Designing a minibinder for an Activator of Hsp90 ATPase homologue domain

How can a small helical protein grip a sheet that mixes charged side chains with patches of uncharged surface? Charges need partners, and any polar group buried on binding must be compensated for the water it loses. That is the problem posed by this target, an Activator of Hsp90 ATPase homologue 1/2-like C-terminal domain-containing protein from Paenibacillaceae. All structures and outcomes here are computed predictions, and none comes from an assay.

Target sequence: MVTERITGQTAAAGFQIGVRKTLAATREQLWNWLLSRQGLGHWLGELDELPLESGLRYETEEGVTGEVRVVKLQEQLRLTWQPPGWLAPSTVQIRLLAAAEDKTTLSFHQEKLRDAAARERMKQRWEAAIAAAQAAVTEMNG

Starting binder, 94 residues: MFSEEEIARLASLSLEEFRAEVRERREAGERGPMSYMEAADELDRLADEGRAGSPAFRRLFAELLLLAADNDGDEELLEEFYEDFRRWYRRYFQ

Predicted complex (target, then binder):
Amino acid sequence: MVTERITGQTAAAGFQIGVRKTLAATREQLWNWLLSRQGLGHWLGELDELPLESGLRYETEEGVTGEVRVVKLQEQLRLTWQPPGWLAPSTVQIRLLAAAEDKTTLSFHQEKLRDAAARERMKQRWEAAIAAAQAAVTEMNG
Amino acid sequence: MFSEEEIARLASLSLEEFRAEVRERREAGERGPMSYMEAADELDRLADEGRAGSPAFRRLFAELLLLAADNDGDEELLEEFYEDFRRWYRRYFQ
């Protein structure tokens, strides 16, 4: 880094971040957790239920707003994500990628972040969300 | 813009060769007009319209490689893009 090109910066996508991990869980287990109230609180924000239809909007208790863009059941969710104070929304994509029998890669990809500091904060948020998913999966399988 | 032969070549790369290709294109300043997610959405839309394999679809598929090059230093995104590229190639070009 440390030039006019900064890690994760692109002309069209703004800053981007990707965080992923393979978990000992099925796509169904992770999908259900991600959309549960508990799971939503770890990655999206405090919300009782996320609408699962393209074009519908949501707002969390913290004031995060967005629009659902893609729903592919047990495979992919994409939505815009704009916390209070941001001038423009980002786009967050979650994917569940089959890695092996009963193992799934949980992947977060975010585009249109304003700067490197936002990218770093979001990296930490997605890492924490994956840790929470891992803890939940461990409890389910225990 | 990539020919069919170039697309096939790129789809045959190992992950390490893909990384080198992305780094080279990034250093050359090559950039697409869309974000990766926007291009992926358009690719899916063209396929849903029965236009997988059309010239527009092929052009957009090649654009995804250029958009992967816009991912400076994020190894996890790069691997995800590599997996996507190969999956889409197998689905739409075989």
């Amino acid at each position: 880094m440390v030039t006019e090109r900064i890690t994760g910066q692109t002309a069209a996508a703004g800053f981007q971040i990707g965080v992923r991990k393979t978990l000992a869980a099925t796509r169904e287990q992770l999908w259900n957790w991600l959309l549960s109230r508990q799971g939503l609180g770890h990655w999206l924000g405090e919300l009782d239920e996320l609408p699962l239809e393209s074009g519908l909007r949501y707002e969390t208790e913290e004031g995060v707003t967005g629009e659902v863009r893609v729903v592919k059941l047990q495979e992919q969710l994409r939505l815009t994500w704009q916390p209070p104070g941001w001038l423009a929304p980002s786009t967050v994509q979650i994917r569940l990628l089959a890695a092996a029998e009963d193992k799934t890669t949980l992947s977060f990809h975010q585009e249109k972040l304003r700067d490197a500091a936002a990218r770093e904060r979001m990296k930490q948020r997605w890492e924490a969300a994956i840790a929470a998913a891992q803890a939940a999966v461990t409890e389910m399988n225990g | 813009m990539f020919s069919e032969e170039e697309i096939a070549r790129l789809a045959s790369l190992s992950l390490e060769e893909f990384r080198a290709e992305v780094r080279e294109r990034r250093e050359a300043g090559e950039r697409g007009p869309m974000s990766y997610m926007e291009a992926a959405d358009e690719l899916d839309r063209l396929a849903d319209e029965g236009r997988a394999g059309s010239p527009a679809f092929r052009r957009l598929f090649a654009e995804l490689l250029l958009l992967a090059a816009d991912n400076d230093g994020d190894e996890e995104l790069l691997e995800e893009f590599y997996e996507d590229f190969r999956r889409w190639y197998r689905r739409y070009f075989q």

The binder meets the target's strands mainly through helix 3, the loop before it, and helix 5. Mutations always refer to the binder. Each design is built on, and compared with, the current lead, which is initially the starting sequence.

The first design changes M to L at position 34 and L to A at position 77. Loop residue M34 only grazes the target's A12, while L77, on helix 5, rests against target residues Q16, I17, G18 and H109. The pair comes out behind in the prediction and is dropped. L34 still grazes A12, but A77 keeps only a faint touch on G18. Lost packing is a likely cause, though the two mutations cannot be separated.

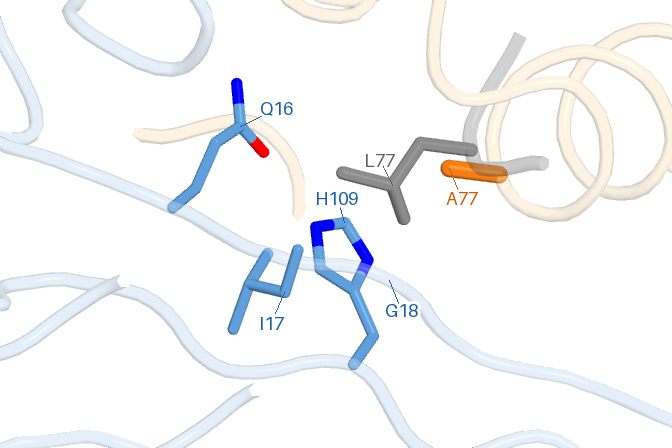
L to A at position 77 beside Q16, I17, G18 and H109, with the old side chain gray, the new one orange and target residues blue. The close-ups each come from a single predicted structure, whose polar contacts are dashed; the text counts only contacts that most of the models share.

Next comes E to M at position 80, on helix 5, where the glutamate forms a salt bridge with the target's R95 and a hydrogen bond with S107. This is predicted to strengthen binding and becomes the current lead. M80 lies against the target's G18, R20 and H109, and new salt bridges join binder D41 to R69 and binder E76 to R20. Glycine has no side chain, so methionine probably fills space above it without burying a charge.

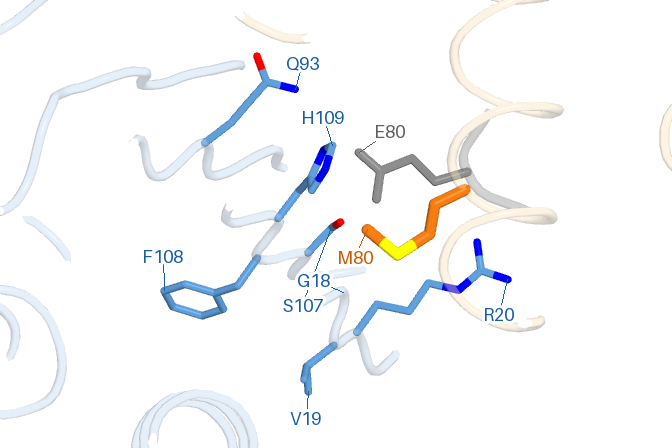
E to M at position 80, with target residues including G18, R20, S107 and H109.

Changing L to E at position 77 replaces the leucine covering the target's Q16, I17, G18 and H109. Predicted binding weakens sharply, and the leucine stays. E77 hydrogen-bonds to the backbone of I17 and G18 but leaves H109. Those bonds probably cannot repay the cost of stripping water from a carboxylate. As with alanine, a nonpolar cover is lost.

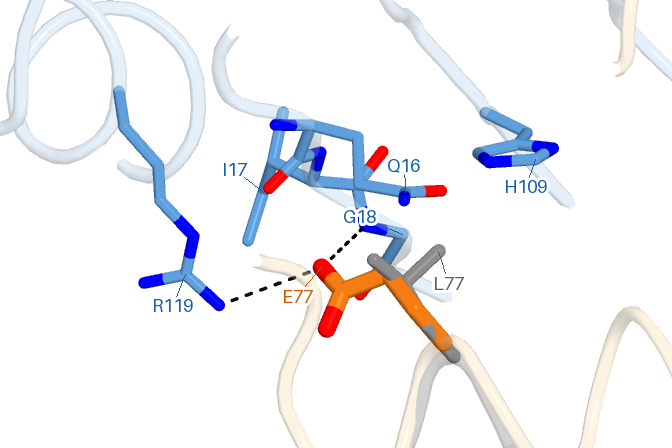
L to E at position 77, with target residues Q16, I17, G18, H109 and R119.

Another design makes D to T at position 84, where the helix 5 aspartate pairs with the target's R95. It comes out far behind in the prediction and is set aside. The neutral threonine hardly reaches R95, suggesting that this salt bridge matters, perhaps especially now that position 80 offers R95 no acid.

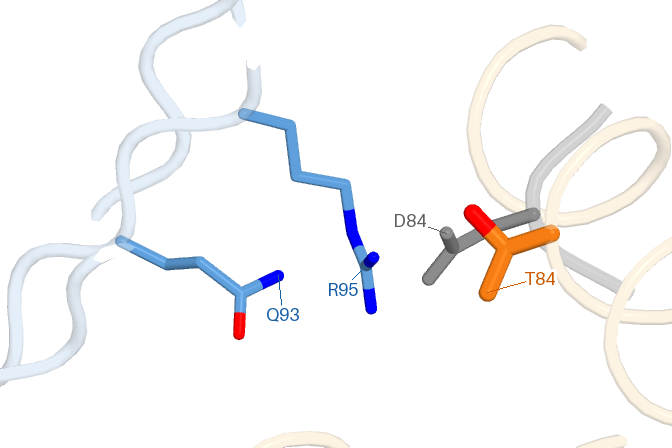
D to T at position 84, with the target's Q93 and R95.

Helix 5 then takes E to S at position 76 and D to P at position 84. The original acids pair with the target's R20 and R95, respectively. The combination is expected to reduce affinity greatly and is discarded. S76 hydrogen-bonds to the backbone of G18, P84 finds no lasting contact, and the binder shifts on the target. Both salt bridges are gone and proline can distort a helix, so several causes are plausible.

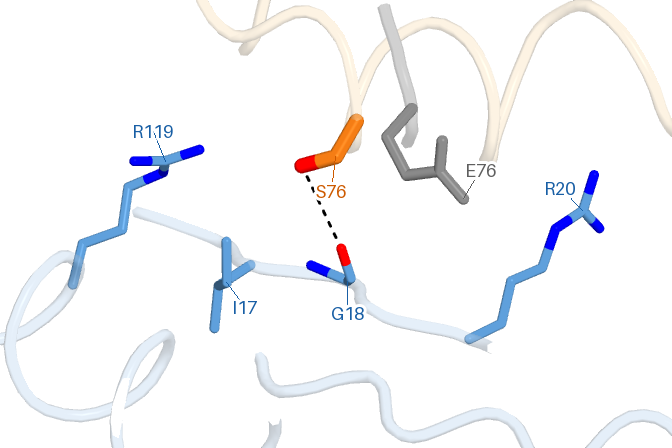
E to S at position 76, with the target's I17, G18, R20 and R119.

In the loop before helix 3, S to H at position 35 replaces a serine that sits against the target's A12 and A13 and hydrogen-bonds to E111. The mutation is predicted to diminish binding, so serine remains. H35 touches A12, E111 and K112 but lacks the hydrogen bond. A small hydroxyl may suit this spot better than a ring.

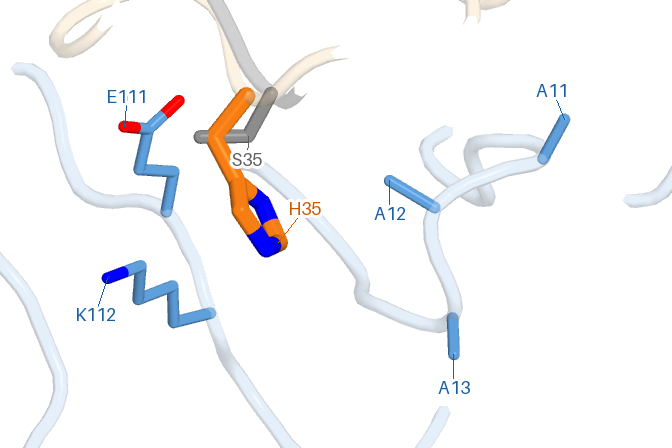
S to H at position 35, with target residues including A12, A13, E111 and K112.

With S to E at position 35, the same serine contacts to A12, A13 and E111 are at stake. This design also falls behind in the prediction and is not kept. E35 gains a hydrogen bond to the target's T10 and touches K112, but puts a negative charge beside E111. Repulsion where there was a hydrogen bond may account for the result.

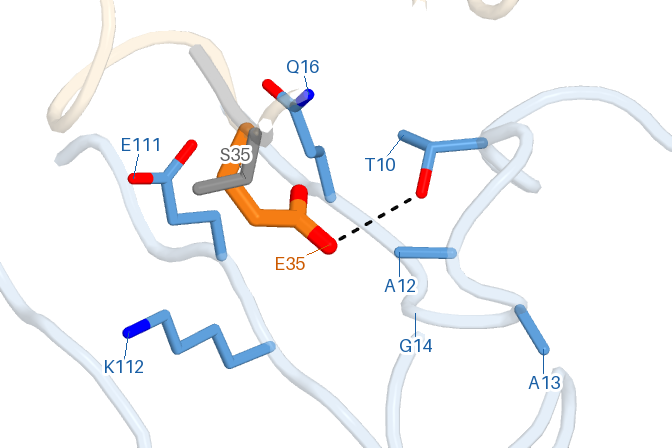
E replacing S at position 35, with target residues including T10, E111 and K112.

On helix 3, M to D at position 37 alters a residue nestled among the target's R78, T91, Q93, H109, Q110 and E111, with a backbone hydrogen bond to E111. Predicted binding is essentially unchanged, and the current lead stands. D37 keeps the backbone bond and adds hydrogen bonds to Q93 and H109. These may offset its reduced packing and its closeness to the acidic E111.

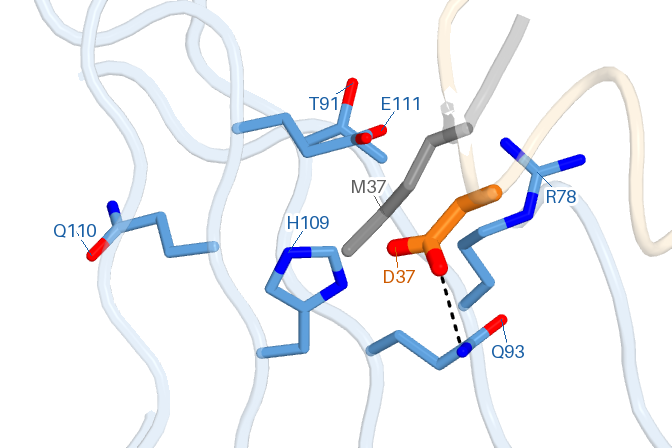
M to D at position 37, with the target's R78, T91, Q93, H109, Q110 and E111.

The next design combines E to T at position 38, on helix 3, with E to D at position 79, on helix 5. The glutamates form salt bridges with the target's K112 and R20, respectively. The pair is predicted to weaken binding and is dropped. Neither replacement holds a stable contact. Aspartate keeps the charge but is one carbon shorter, so reach may matter, although either mutation could be responsible.

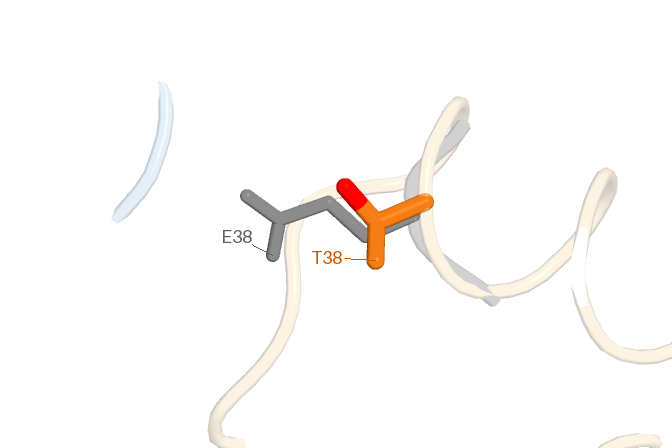
E to T at position 38, with the old binder laid onto the new pose and no target residue close enough to draw.

Then come E to R at position 27 and M to F at position 37. E27, on helix 2, has no lasting target contact, whereas M37 occupies the patch around the target's Q93 and H109. Together they are expected to enhance affinity, and both enter the current lead. R27 also makes no lasting contact. F37 retains the backbone bond and most of methionine's neighbors, while binder M80 gains contact with V19. A rigid ring may fit this patch well, but neither mutation is tested alone.

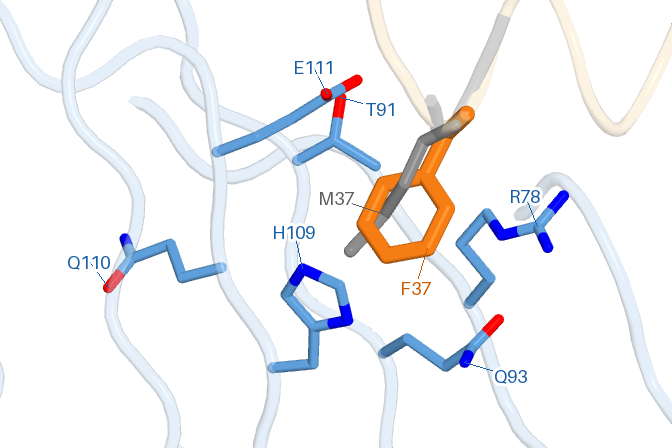
M to F at position 37, with the target's R78, T91, Q93, H109, Q110 and E111.

Also on helix 2, A to R at position 28 changes a residue with no persistent target contact. The design comes out well behind in the prediction, and alanine stays. R28 makes no persistent contact either. Binder M80 loses its touch on V19 and binder R87 its packing on R95, but the contacts do not explain so large an effect.

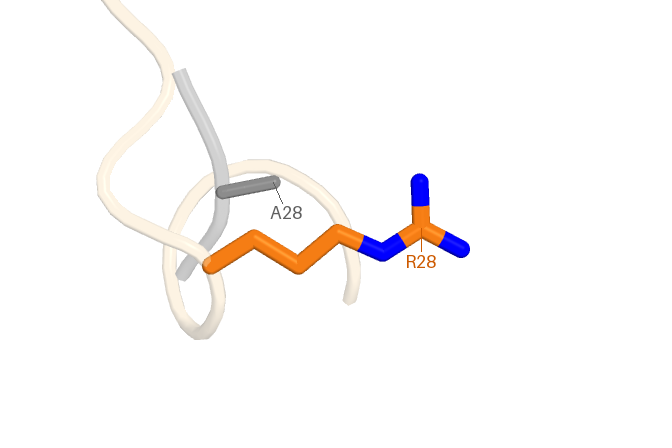
A to R at position 28, with the old binder laid onto the new pose and no target residue near enough to show.

The mutation S to R at position 35 revisits the serine, which now hydrogen-bonds to the target's E111 and touches K112. It is predicted to diminish binding substantially and is discarded. R35 touches A12, A13, E111 and K112, yet loses the hydrogen bond and brings positive charge near K112, whose salt bridge with binder E38 disappears. Bulk and repulsion may both contribute.

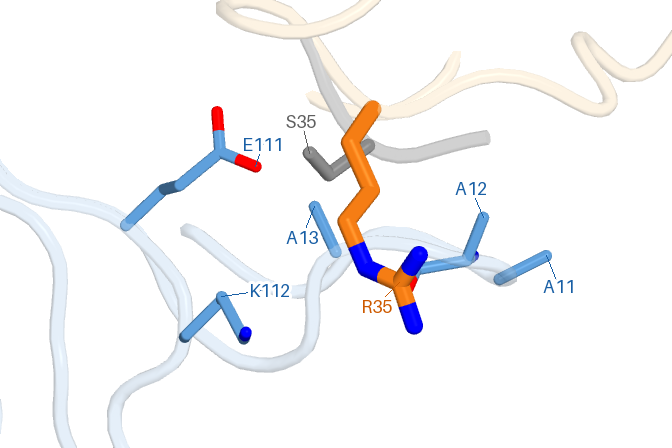
S to R at position 35, with target residues including A12, A13, E111 and K112.

A further design pairs P to V at position 33 with S to K at position 35. The loop proline brushes the target's G8 and A12, and the serine bonds to E111. Expected affinity is reduced, so neither is kept. V33 brushes Q9 and A11, K35 touches only K112, and binder E38 again loses its salt bridge. The proline's share is unknown, but every replacement of S35 forfeits the E111 hydrogen bond, a plausible common cause.

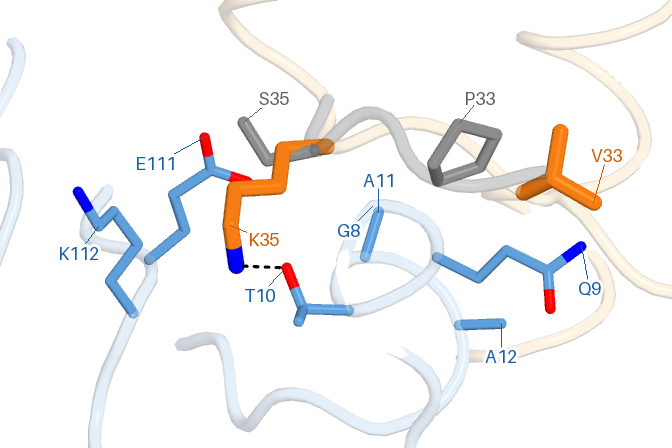
S to K at position 35 and P to V at position 33, with target residues including G8, A12, E111 and K112.

In the same loop, M to V at position 34 swaps a residue that only skims the target's A12. This is predicted to weaken binding, and methionine remains. V34 skims A12 and A13, while binder F37 loses its backbone bond to E111 and binder E38 its salt bridge to K112. Position 34 may help shape the loop that positions these neighbors.

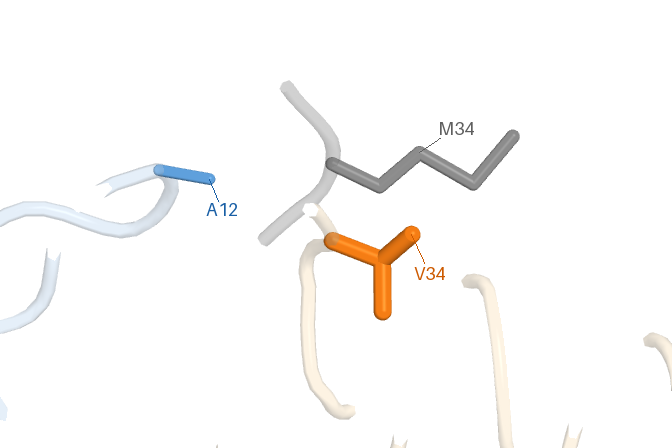
M to V at position 34, with the target's A12.

Back on helix 5, R to E at position 87 replaces an arginine lying against the target's R95, positive beside positive. The change is predicted to boost binding and joins the current lead. E87 still lies against R95, though without a salt bridge, and binder D41 regains its pairing with R69. Relief of repulsion probably outweighs the new proximity to the target's acidic E75.

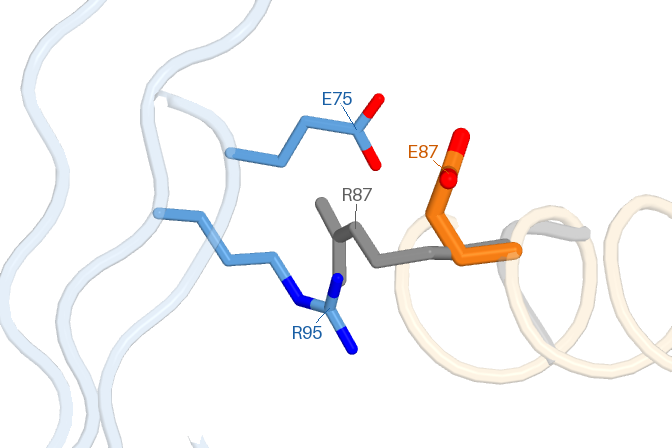
R to E at position 87, with the old binder laid onto the new pose and the target's E75 and R95 drawn.

Another design makes R to W at position 26 and F to R at position 37. R26, on helix 2, grazes the target's R5, and F37 contacts R78, T91, Q93, H109 and E111. The pair lands far behind in the prediction and is dropped. W26 still only grazes R5. R37 hydrogen-bonds to Q93 and H109 but sits near the positive R78, and binder Y36 loses its backbone bond to E111. Since aspartate is tolerated here, positive charge or size seems likelier to hurt than polarity, though W26 may contribute.

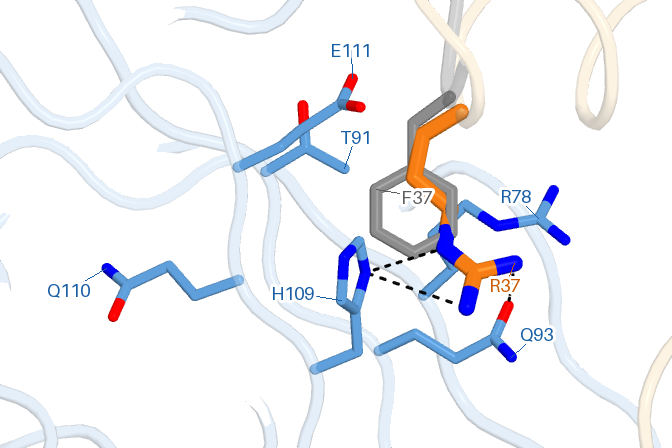
F to R at position 37, with the target's R78, T91, Q93, H109, Q110 and E111.

The best design overall carries E to R at position 27, M to F at position 37, E to M at position 80 and R to E at position 87. It comes out far ahead of the start in the prediction, with a confidently modelled interface.

Final binder: MFSEEEIARLASLSLEEFRAEVRERRRAGERGPMSYFEAADELDRLADEGRAGSPAFRRLFAELLLLAADNDGDEELLEMFYEDFREWYRRYFQ

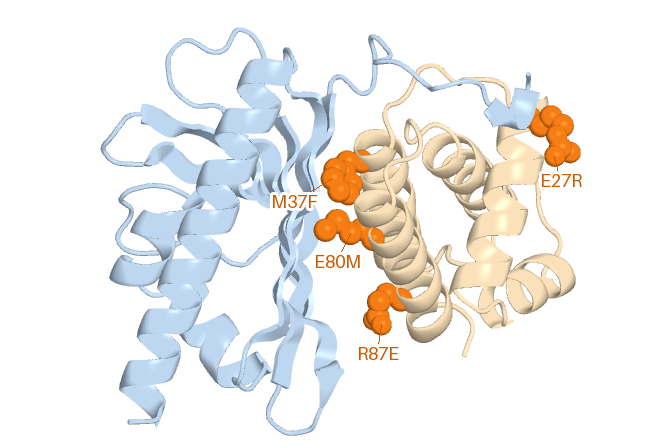
The whole final complex, with the target pale blue, the binder pale orange and side chains that differ from the start as orange spheres.

For this target, the predictions favor a nonpolar center ringed by acids. Binder L77 and M80 cover the strand around the target's G18 and reach H109. F37 occupies the adjoining patch, although its benefit is seen only alongside R27, and methionine and aspartate perform alike there. Around them, binder D84 pairs with R95, E38 with K112, E76 and E79 with R20, and D41 and D44 with R78. Of these acids, D84 has the clearest individual support. Glutamate is favored over arginine at position 87, and the loop does best with M34 and a small hydrogen-bonding serine at position 35.

The predictions argue against shrinking or charging L77, enlarging S35, removing or shortening the surrounding acids, and placing positive charge near the target's R78, R95 or K112. They also disfavor arginine at position 28, a reminder that residues outside the interface can matter.